Designing a nanobody against an HPt domain protein

The starting design is a 119-residue nanobody that sits against a mostly helical surface of an HPt domain-containing protein from Monoglobus pectinilyticus.

Target sequence: MTIIEFWDELGIDKDEVSARFVGNMDLAAKCTMKYIDDNTFNELQTAMAEQNYSGIEIAAHTLKGVAGNLGFSEIQKIGQRMVDNVRANIYDSLDEDFEKLKIEQKKVCELAKQL

Starting nanobody: EVQLVESGGGLVQPGGSLRLSCAASGRPGIPLVAGWFRQAPGQEREFVALINLIFDVPDYSDSAKGRFTISRDNAKNTVYLQMNSLKPEDTGVYFCAAVFMGRRVRLYWGQGTQVTVSS

Predicted complex (target, then binder):
Amino acid sequence: MTIIEFWDELGIDKDEVSARFVGNMDLAAKCTMKYIDDNTFNELQTAMAEQNYSGIEIAAHTLKGVAGNLGFSEIQKIGQRMVDNVRANIYDSLDEDFEKLKIEQKKVCELAKQL
Amino acid sequence: EVQLVESGGGLVQPGGSLRLSCAASGRPGIPLVAGWFRQAPGQEREFVALINLIFDVPDYSDSAKGRFTISRDNAKNTVYLQMNSLKPEDTGVYFCAAVFMGRRVRLYWGQGTQVTVSS
């Protein structure tokens, strides 16, 4: 599976993400594969389990940045919402957001394994 | 508001070395990707090296592999290109490129620095 086919399968805006890698498709593919092993999602999961709100903010903020670089718009959106909520001391939607995030993370990572 | 400033170009003999630097000024946001392209007279701008700054993953053109190394200084918002075993074919203007996420994702280009490899 090429990186172009991967973006097509996920409905990612190819032109937008290609520009983020200055047109370098090999770099985009390498980074997408690196995302599978990136520890940020596990750090967020740990922070959620511990109700460590400072840790949730830090990990969600990092995850939105990583996801944004790779074009994972839904992960980026959910991560941003979690950051905004923690900063506002609003914690009641974090579990729901994290469940949505797990679904999106699994979808992206399973497909990225086919690169 | 945001500017990329290249330095380190110059005249060098074949087999010599140069180290290019690219520093961002202003407040461009989170750095995502940075690297170098070059342009010889009468040719199109060509890829030399890029690094993803999230994962620290580099990629090199075939002509750069084994001779050039891209790296970054985490504290200084600066990207380097170490160029070894330089050849006359490496002559050209080297442009820094960098992608940042601020309020939106933007690609910036520097003004270029001249590299001349000649006897």
């Amino acid at each position: 599976m090429t990186i172009i086919e991967f973006w097509d399968e996920l409905g990612i805006d190819k032109d937008e993400v290609s520009a983020r890698f200055v047109g370098n498709m090999d770099l985009a593919a390498k980074c997408t594969m690196k995302y599978i092993d990136d520890n940020t999602f596990n750090e967020l999961q740990t922070a959620m389990a511990e109700q460590n709100y400072s840790g949730i903010e830090i990990a969600a903020h990092t995850l939105k940045g990583v996801a944004g670089n790779l074009g994972f718009s839904e992960i980026q959106k959910i991560g941003q919402r979690m950051v905004d909520n923690v900063r506002a001391n609003i914690y009641d939607s974090l579990d729901e957001d994290f469940e949505k995030l797990k679904i999106e993370q699994k979808k992206v990572c399973e497909l990225a394994k086919q690169l | 508001e945001v500017q990329l400033v290249e330095s380190g170009g110059g005249l060098v003999q074949p087999g010599g070395s140069l180290r290019l630097s690219c520093a961002a000024s202003g407040r461009p946001g989170i750095p995502l990707v940075a690297g170098w392209f070059r342009q010889a007279p009468g040719q199109e701008r060509e890829f030399v090296a890029l690094i993803n700054l999230i994962f620290d993953v580099p990629d090199y053109s075939d002509s750069a592999k084994g001779r050039f190394t891209i790296s970054r200084d985490n504290a200084k918002n600066t990207v380097y290109l170490q160029m070894n075993s330089l050849k006359p074919e490496d002559t050209g203007v080297y442009f820094c490129a960098a992608v940042f996420m601020g309020r939106r994702v933007r690609l910036y280009w520097g003004q270029g620095t001249q590299v001349t490899v000649s006897s």

Numbering runs sequentially along each chain and follows no antibody scheme. Of the binder's three loops, CDR2 touches the target most: Leu50, Asn52, Ile54, Phe55 and Val57 cover a patch that includes target Leu27, Cys31, Val66 and Leu70, while Asp59 pairs with target Lys30. CDR1 meets target Phe21 and Asn69, CDR3 reaches Arg20, and the binder's framework rests against target Val22.

The structures are modelled, so read every effect on binding as a prediction, not a measurement. Each step mutates the baseline, meaning the best design so far.

1. Does N52V+D59Q+V99D+M101H improve predicted binding over the baseline? No, it declines sharply. In CDR2, Val52 gains contact with target Phe21 but cannot keep asparagine's hydrogen bond to Asn69. Gln59 replaces a salt bridge to target Lys30 with a hydrogen bond and loses the bond to Asn24. In CDR3, Asp99 only grazes target Arg20. His101 bonds to target Asn69, apparently too little to offset the losses.

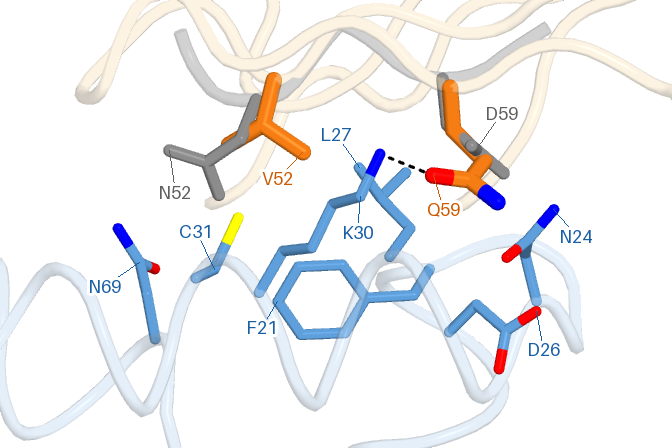
D59Q and N52V near target Phe21, Asn24, Lys30 and Asn69, with old side chains gray, new ones orange and target residues blue. Each close-up shows one of several predicted models, with close polar atoms joined by dashes; the text follows the consensus of the predictions, so the two can differ.

2. Is the I51T+N52R+V57T+V99D variant predicted to bind more strongly? No, it appears far weaker, and its placement is uncertain. In the baseline, binder Asn52 and Val57 both lie against target Leu27. A long, charged arginine and a polar threonine may suit that nonpolar surface poorly, though any of the four mutations could contribute.

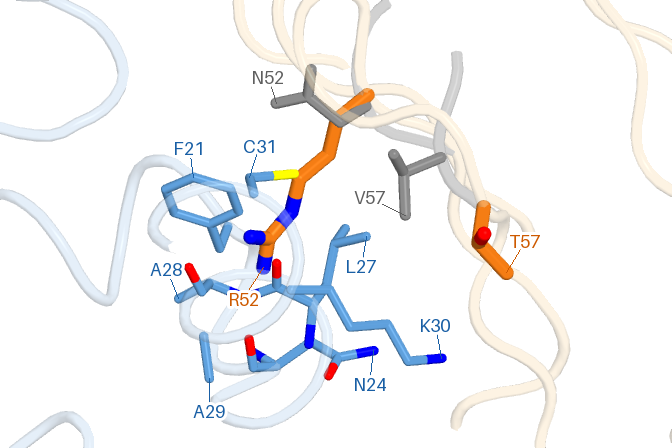
N52R and V57T overlaid on the baseline pose, near target Leu27, Lys30 and Cys31.

3. Relative to the baseline, is L50V+F55G modelled as a tighter or a looser binder? Much looser, with no reliable pose. Binder Phe55 spreads its ring across target Cys31, Lys34, Tyr35, Asp38, Val66 and Leu70, and glycine has no side chain to fill that space. Valine also shortens the reach of position 50 toward target Val22 and Leu27. Lost packing is the likely cost.

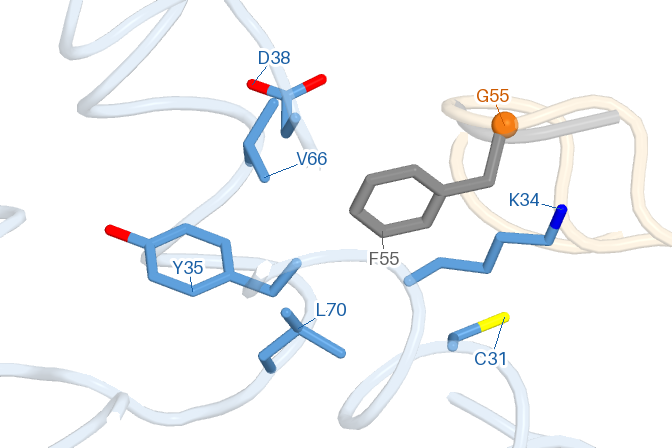
F55G overlaid on the baseline pose, among target Cys31, Tyr35, Val66 and Leu70.

4. Is binding expected to improve with I30K+V33A+L50P+L107F? No, it declines. Binder Pro50 keeps target Asn24 but lets go of Val22 and Leu27, and Ala33 no longer reaches target Phe21. The binder's Phe107 meets Val22 as leucine did, and its new lysine finds no lasting partner. Binder Leu32 and Asn52 also lose their contacts with target Asn69. Thinner packing may explain the decline, but no single mutation can be blamed.

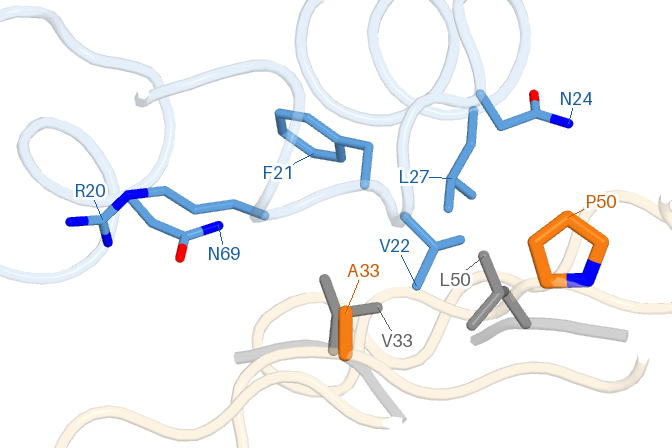
L50P and V33A beside target Phe21, Val22, Asn24 and Leu27.

5. Does the model have F55D+V57Y binding more strongly? No, far more weakly, and it cannot place the binder with confidence. Aspartate puts a negative charge where the binder's ring met target Val66 and Leu70, with Asp38 nearby. Tyrosine may also be too bulky for the space that binder Val57 occupies against target Leu27, Lys30 and Lys34.

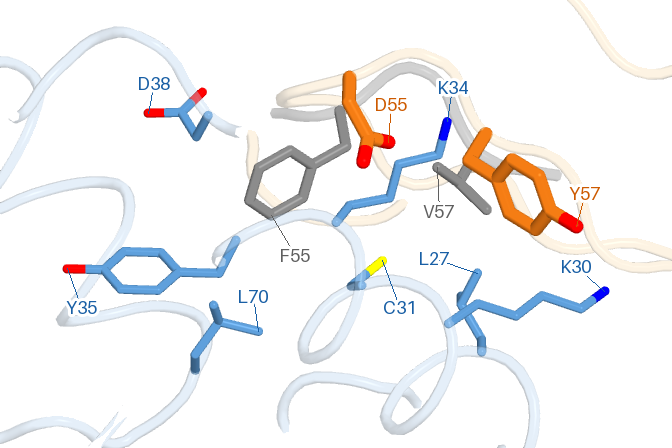
F55D and V57Y overlaid on the baseline pose, near target Leu27, Lys34, Asp38 and Leu70.

6. Should P58T+F100Y+R104T+V105I make a tighter or a looser binder? Tighter, by prediction, and it becomes the baseline. Binder Pro58 only brushed the target, whereas Thr58 hydrogen-bonds through its backbone to target Lys30, perhaps because the chain is freer without proline. In CDR3, Ile105 keeps valine's contact with target Arg20, and positions 100 and 104 still have no stable partner. Binder Ile54 loses its packing against target Val66. The new bond is a plausible, unproven source of the gain.

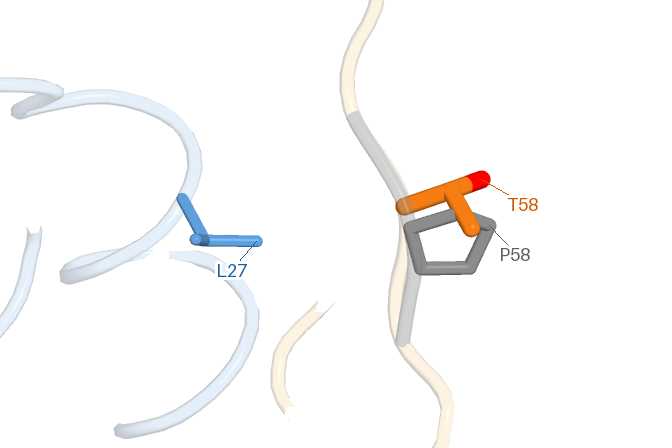
P58T with target Leu27.

7. Does L32D+V57P improve computed binding over this baseline? No, it falls steeply, and the pose is unreliable. Aspartate replaces a CDR1 leucine that rested on target Asn69. Proline may distort CDR2 just where Val57 lay against target Leu27, Lys30, Cys31 and Lys34.

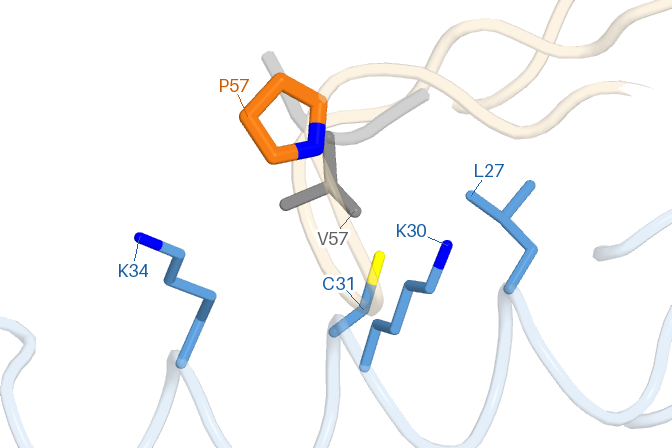
V57P overlaid on the baseline pose, beside target Leu27, Lys30, Cys31 and Lys34.

8. Is L32R+L50M predicted to bind more strongly? No, it appears weaker. Binder Met50 keeps leucine's contacts with target Val22, Asn24 and Leu27, while Arg32 only skims Asn69. That loss may matter, but binder Ile54 and Met101 gain packing on target Asn69 and Arg20 respectively, so the contacts give no clear explanation.

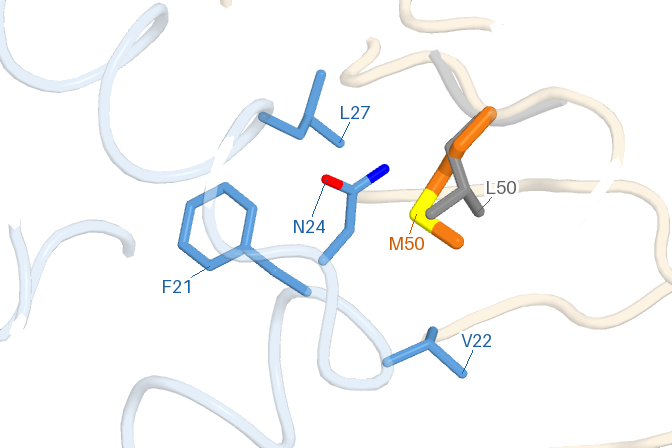
L50M near target Phe21, Val22, Asn24 and Leu27.

9. Is I30T+M101E modelled as tighter or looser than the baseline? Tighter, and both mutations carry forward. In CDR3, Met101 made only glancing contact with target Gly65, but Glu101 forms a salt bridge with target Arg20. Binder position 30 has no consistent contact before or after, so the charge pair is the likelier cause. The gain comes even though binder Asn52 loses its hydrogen bond to target Asn69.

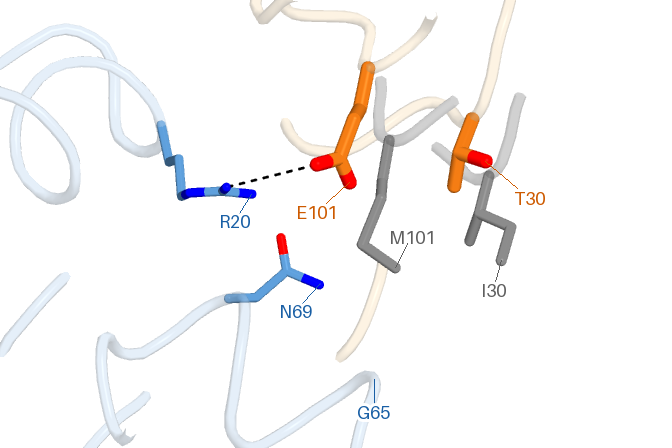
M101E and I30T, with target Arg20, Gly65 and Asn69.

10. Does predicted binding improve with N52R+I54R+V57T+V99I? No, it drops heavily, with no trustworthy pose. As in step 2, arginine and threonine replace binder residues that cover target Leu27 and Cys31, which again suggests a mismatch of size or polarity. Binder Ile54 and Val99 had only light contacts, and the effect of replacing them cannot be separated out.

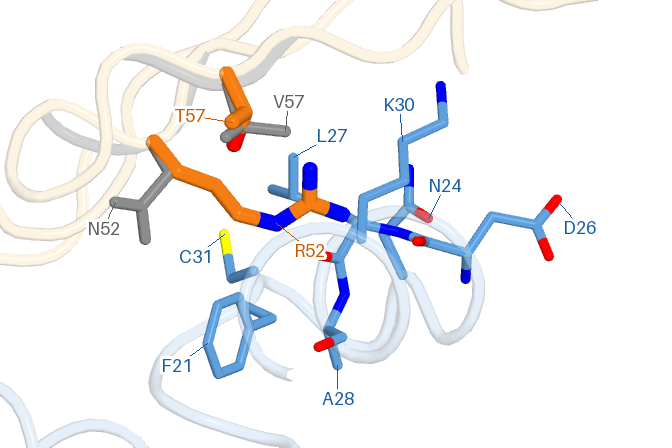
N52R and V57T overlaid on the baseline pose, near target Phe21, Leu27 and Cys31.

11. Is V33K+V99R expected to bind more strongly? No, far more weakly, and where it sits is in doubt. Binder Val33 lay against target Phe21 and Leu27, a poor setting for a long, charged lysine. Arginine at binder position 99 would bring another positive charge near target Arg20. Crowding and repulsion are both plausible.

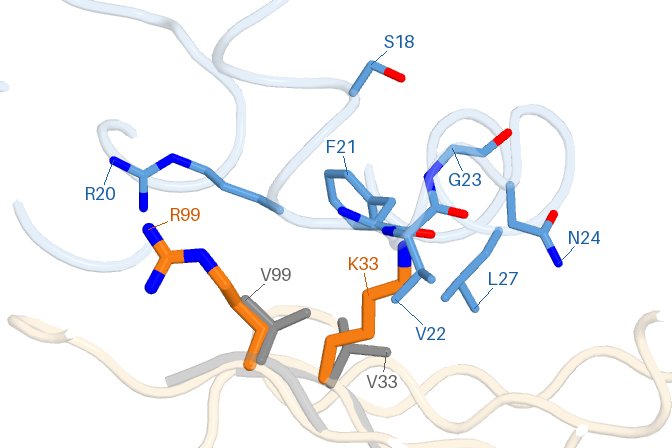
V33K and V99R overlaid on the baseline pose, near target Arg20, Phe21, Val22 and Leu27.

12. Does V57I+D59S give a tighter or a looser binder? Neither; predicted affinity is about the same, and the baseline stays. Binder Ile57 keeps target Lys30, Cys31 and Lys34 but loses Leu27. Ser59 gives up the salt bridge to target Lys30, keeps the bond to Asn24, and turns a close approach between like charges into a hydrogen bond with target Asp26. These gains and losses may cancel.

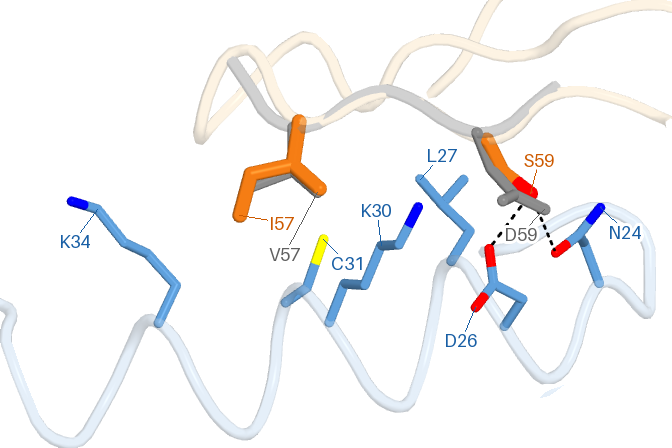
D59S and V57I beside target Asn24, Asp26, Leu27 and Lys30.

13. Does L32R+V33T+N52V+T58Y improve modelled binding? No, it declines greatly. Binder Arg32 again loosens the contact with target Asn69, and Thr33 exchanges packing on target Phe21 and Leu27 for a hydrogen bond to the Arg20 backbone. Val52 adds target Phe21, and Tyr58 preserves the backbone bond to Lys30. With binder Ile54 and Phe55 also gaining contacts, the interface does not explain so large a drop.

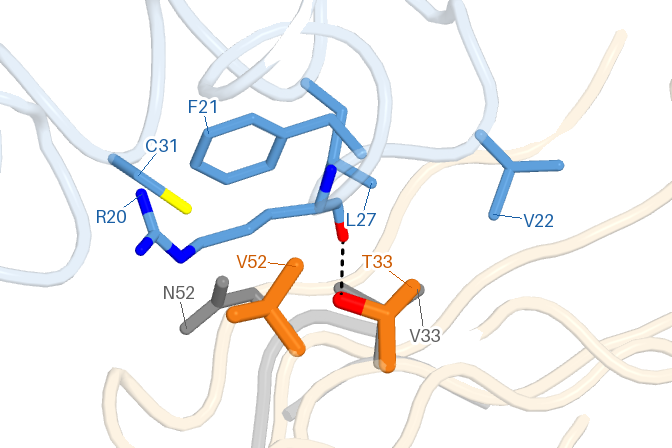
V33T and N52V near target Arg20, Phe21, Leu27 and Cys31.

14. Is the P28G+V33A variant predicted to bind more strongly? Yes, and it becomes the baseline. In CDR1, position 28 stays without a regular partner, while Ala33 gives up target Phe21 and Leu27 and only grazes Arg20 and Val22. Binder Leu107 loses its packing on Val22. However, binder Ile54 and Phe55 now pack against target Asn69, and Phe55 trades packing on Lys34 for a backbone hydrogen bond. A smaller, more flexible CDR1 may let the binder settle differently, but similar gains appear in step 13 and V33A also features in step 4, so the cause remains open.

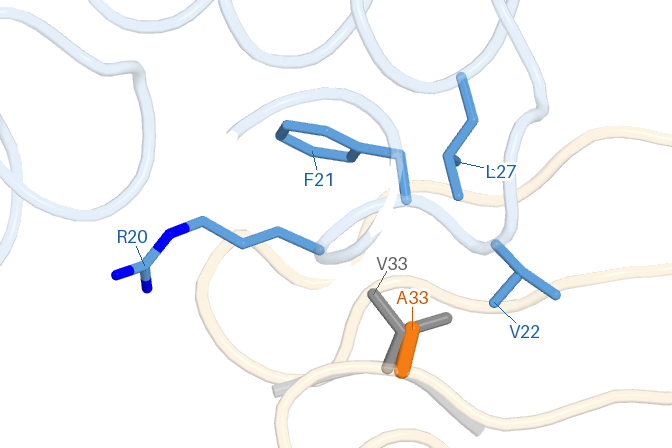
V33A beside target Arg20, Phe21, Val22 and Leu27.

15. Is N52D+I54D+E101F+L107I computed to be tighter or looser? Far looser, without a dependable pose. Phenylalanine at binder position 101 cannot form the salt bridge to target Arg20. The two aspartates bring charge into CDR2 where neutral side chains met target Leu27, Cys31 and Asn69. Either could be costly, whereas binder Leu107 had little contact to lose.

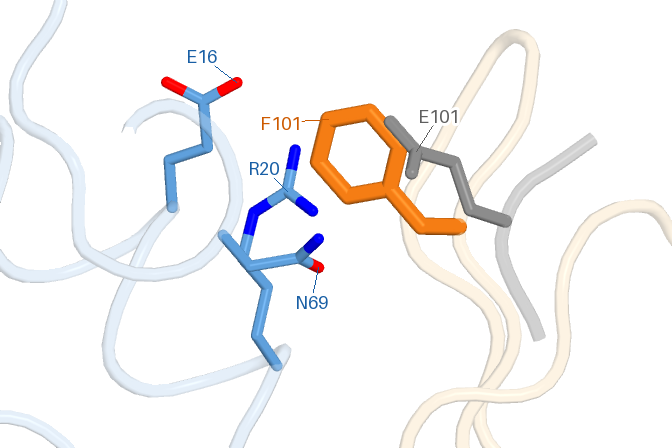
E101F overlaid on the baseline pose, near target Glu16, Arg20 and Asn69.

16. Is binding expected to improve with L32F+I105V? No, it declines. Binder Phe32 keeps the contact leucine now has with target Arg20 and adds Asn69, while the shorter Val105 keeps Arg20 but loses Ala19. Binder Phe55 reverts to packing on target Lys34, losing its backbone bond and its Asn69 contact. Although binder Val99 and Leu107 gain packing, the larger ring may disturb the fit of CDR2, or the Ala19 contact may be missed.

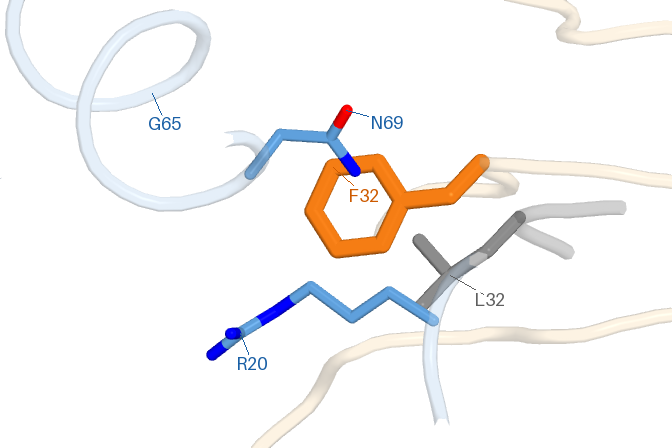
L32F near target Arg20, Gly65 and Asn69.

The best design is the one from step 14, carrying P28G+I30T+V33A+P58T+F100Y+M101E+R104T+V105I. It is predicted to bind far better than the start, and its interface is modelled with confidence.

Final nanobody: EVQLVESGGGLVQPGGSLRLSCAASGRGGTPLAAGWFRQAPGQEREFVALINLIFDVTDYSDSAKGRFTISRDNAKNTVYLQMNSLKPEDTGVYFCAAVYEGRTIRLYWGQGTQVTVSS

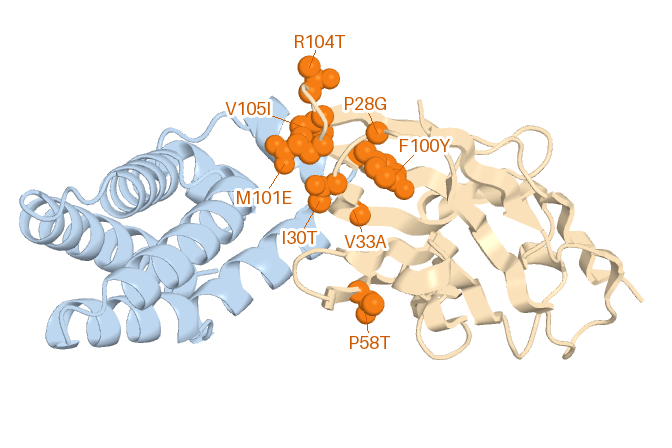
The whole final complex, with the target pale blue, the binder pale orange and side chains that differ from the start as orange spheres.

What does this target want? The predictions favor a largely nonpolar CDR2: Phe55 over target Cys31, Val66 and Leu70, Leu50 across Val22 and Leu27, and Ile54 against Asn69. Beside target Cys31 they favor the binder's small, neutral Asn52 and a valine or isoleucine at 57. Framework Phe37 and CDR3 Val99 complete the packing on target Val22.

Around that core, they favor polar partners for the target's positive charges: binder Glu101 for Arg20, and Asp59 and the Thr58 backbone for Lys30, though serine at 59 appears tolerable. Binder Leu32 and Ile105 supply packing against target Arg20, and a small alanine is accommodated at 33.

The predictions disfavor removing the ring at binder position 55, placing charges at 32, 33, 52, 54, 55 or 99, and putting proline at 50 or 57. Every step changes several residues at once, so these preferences are inferences from combinations.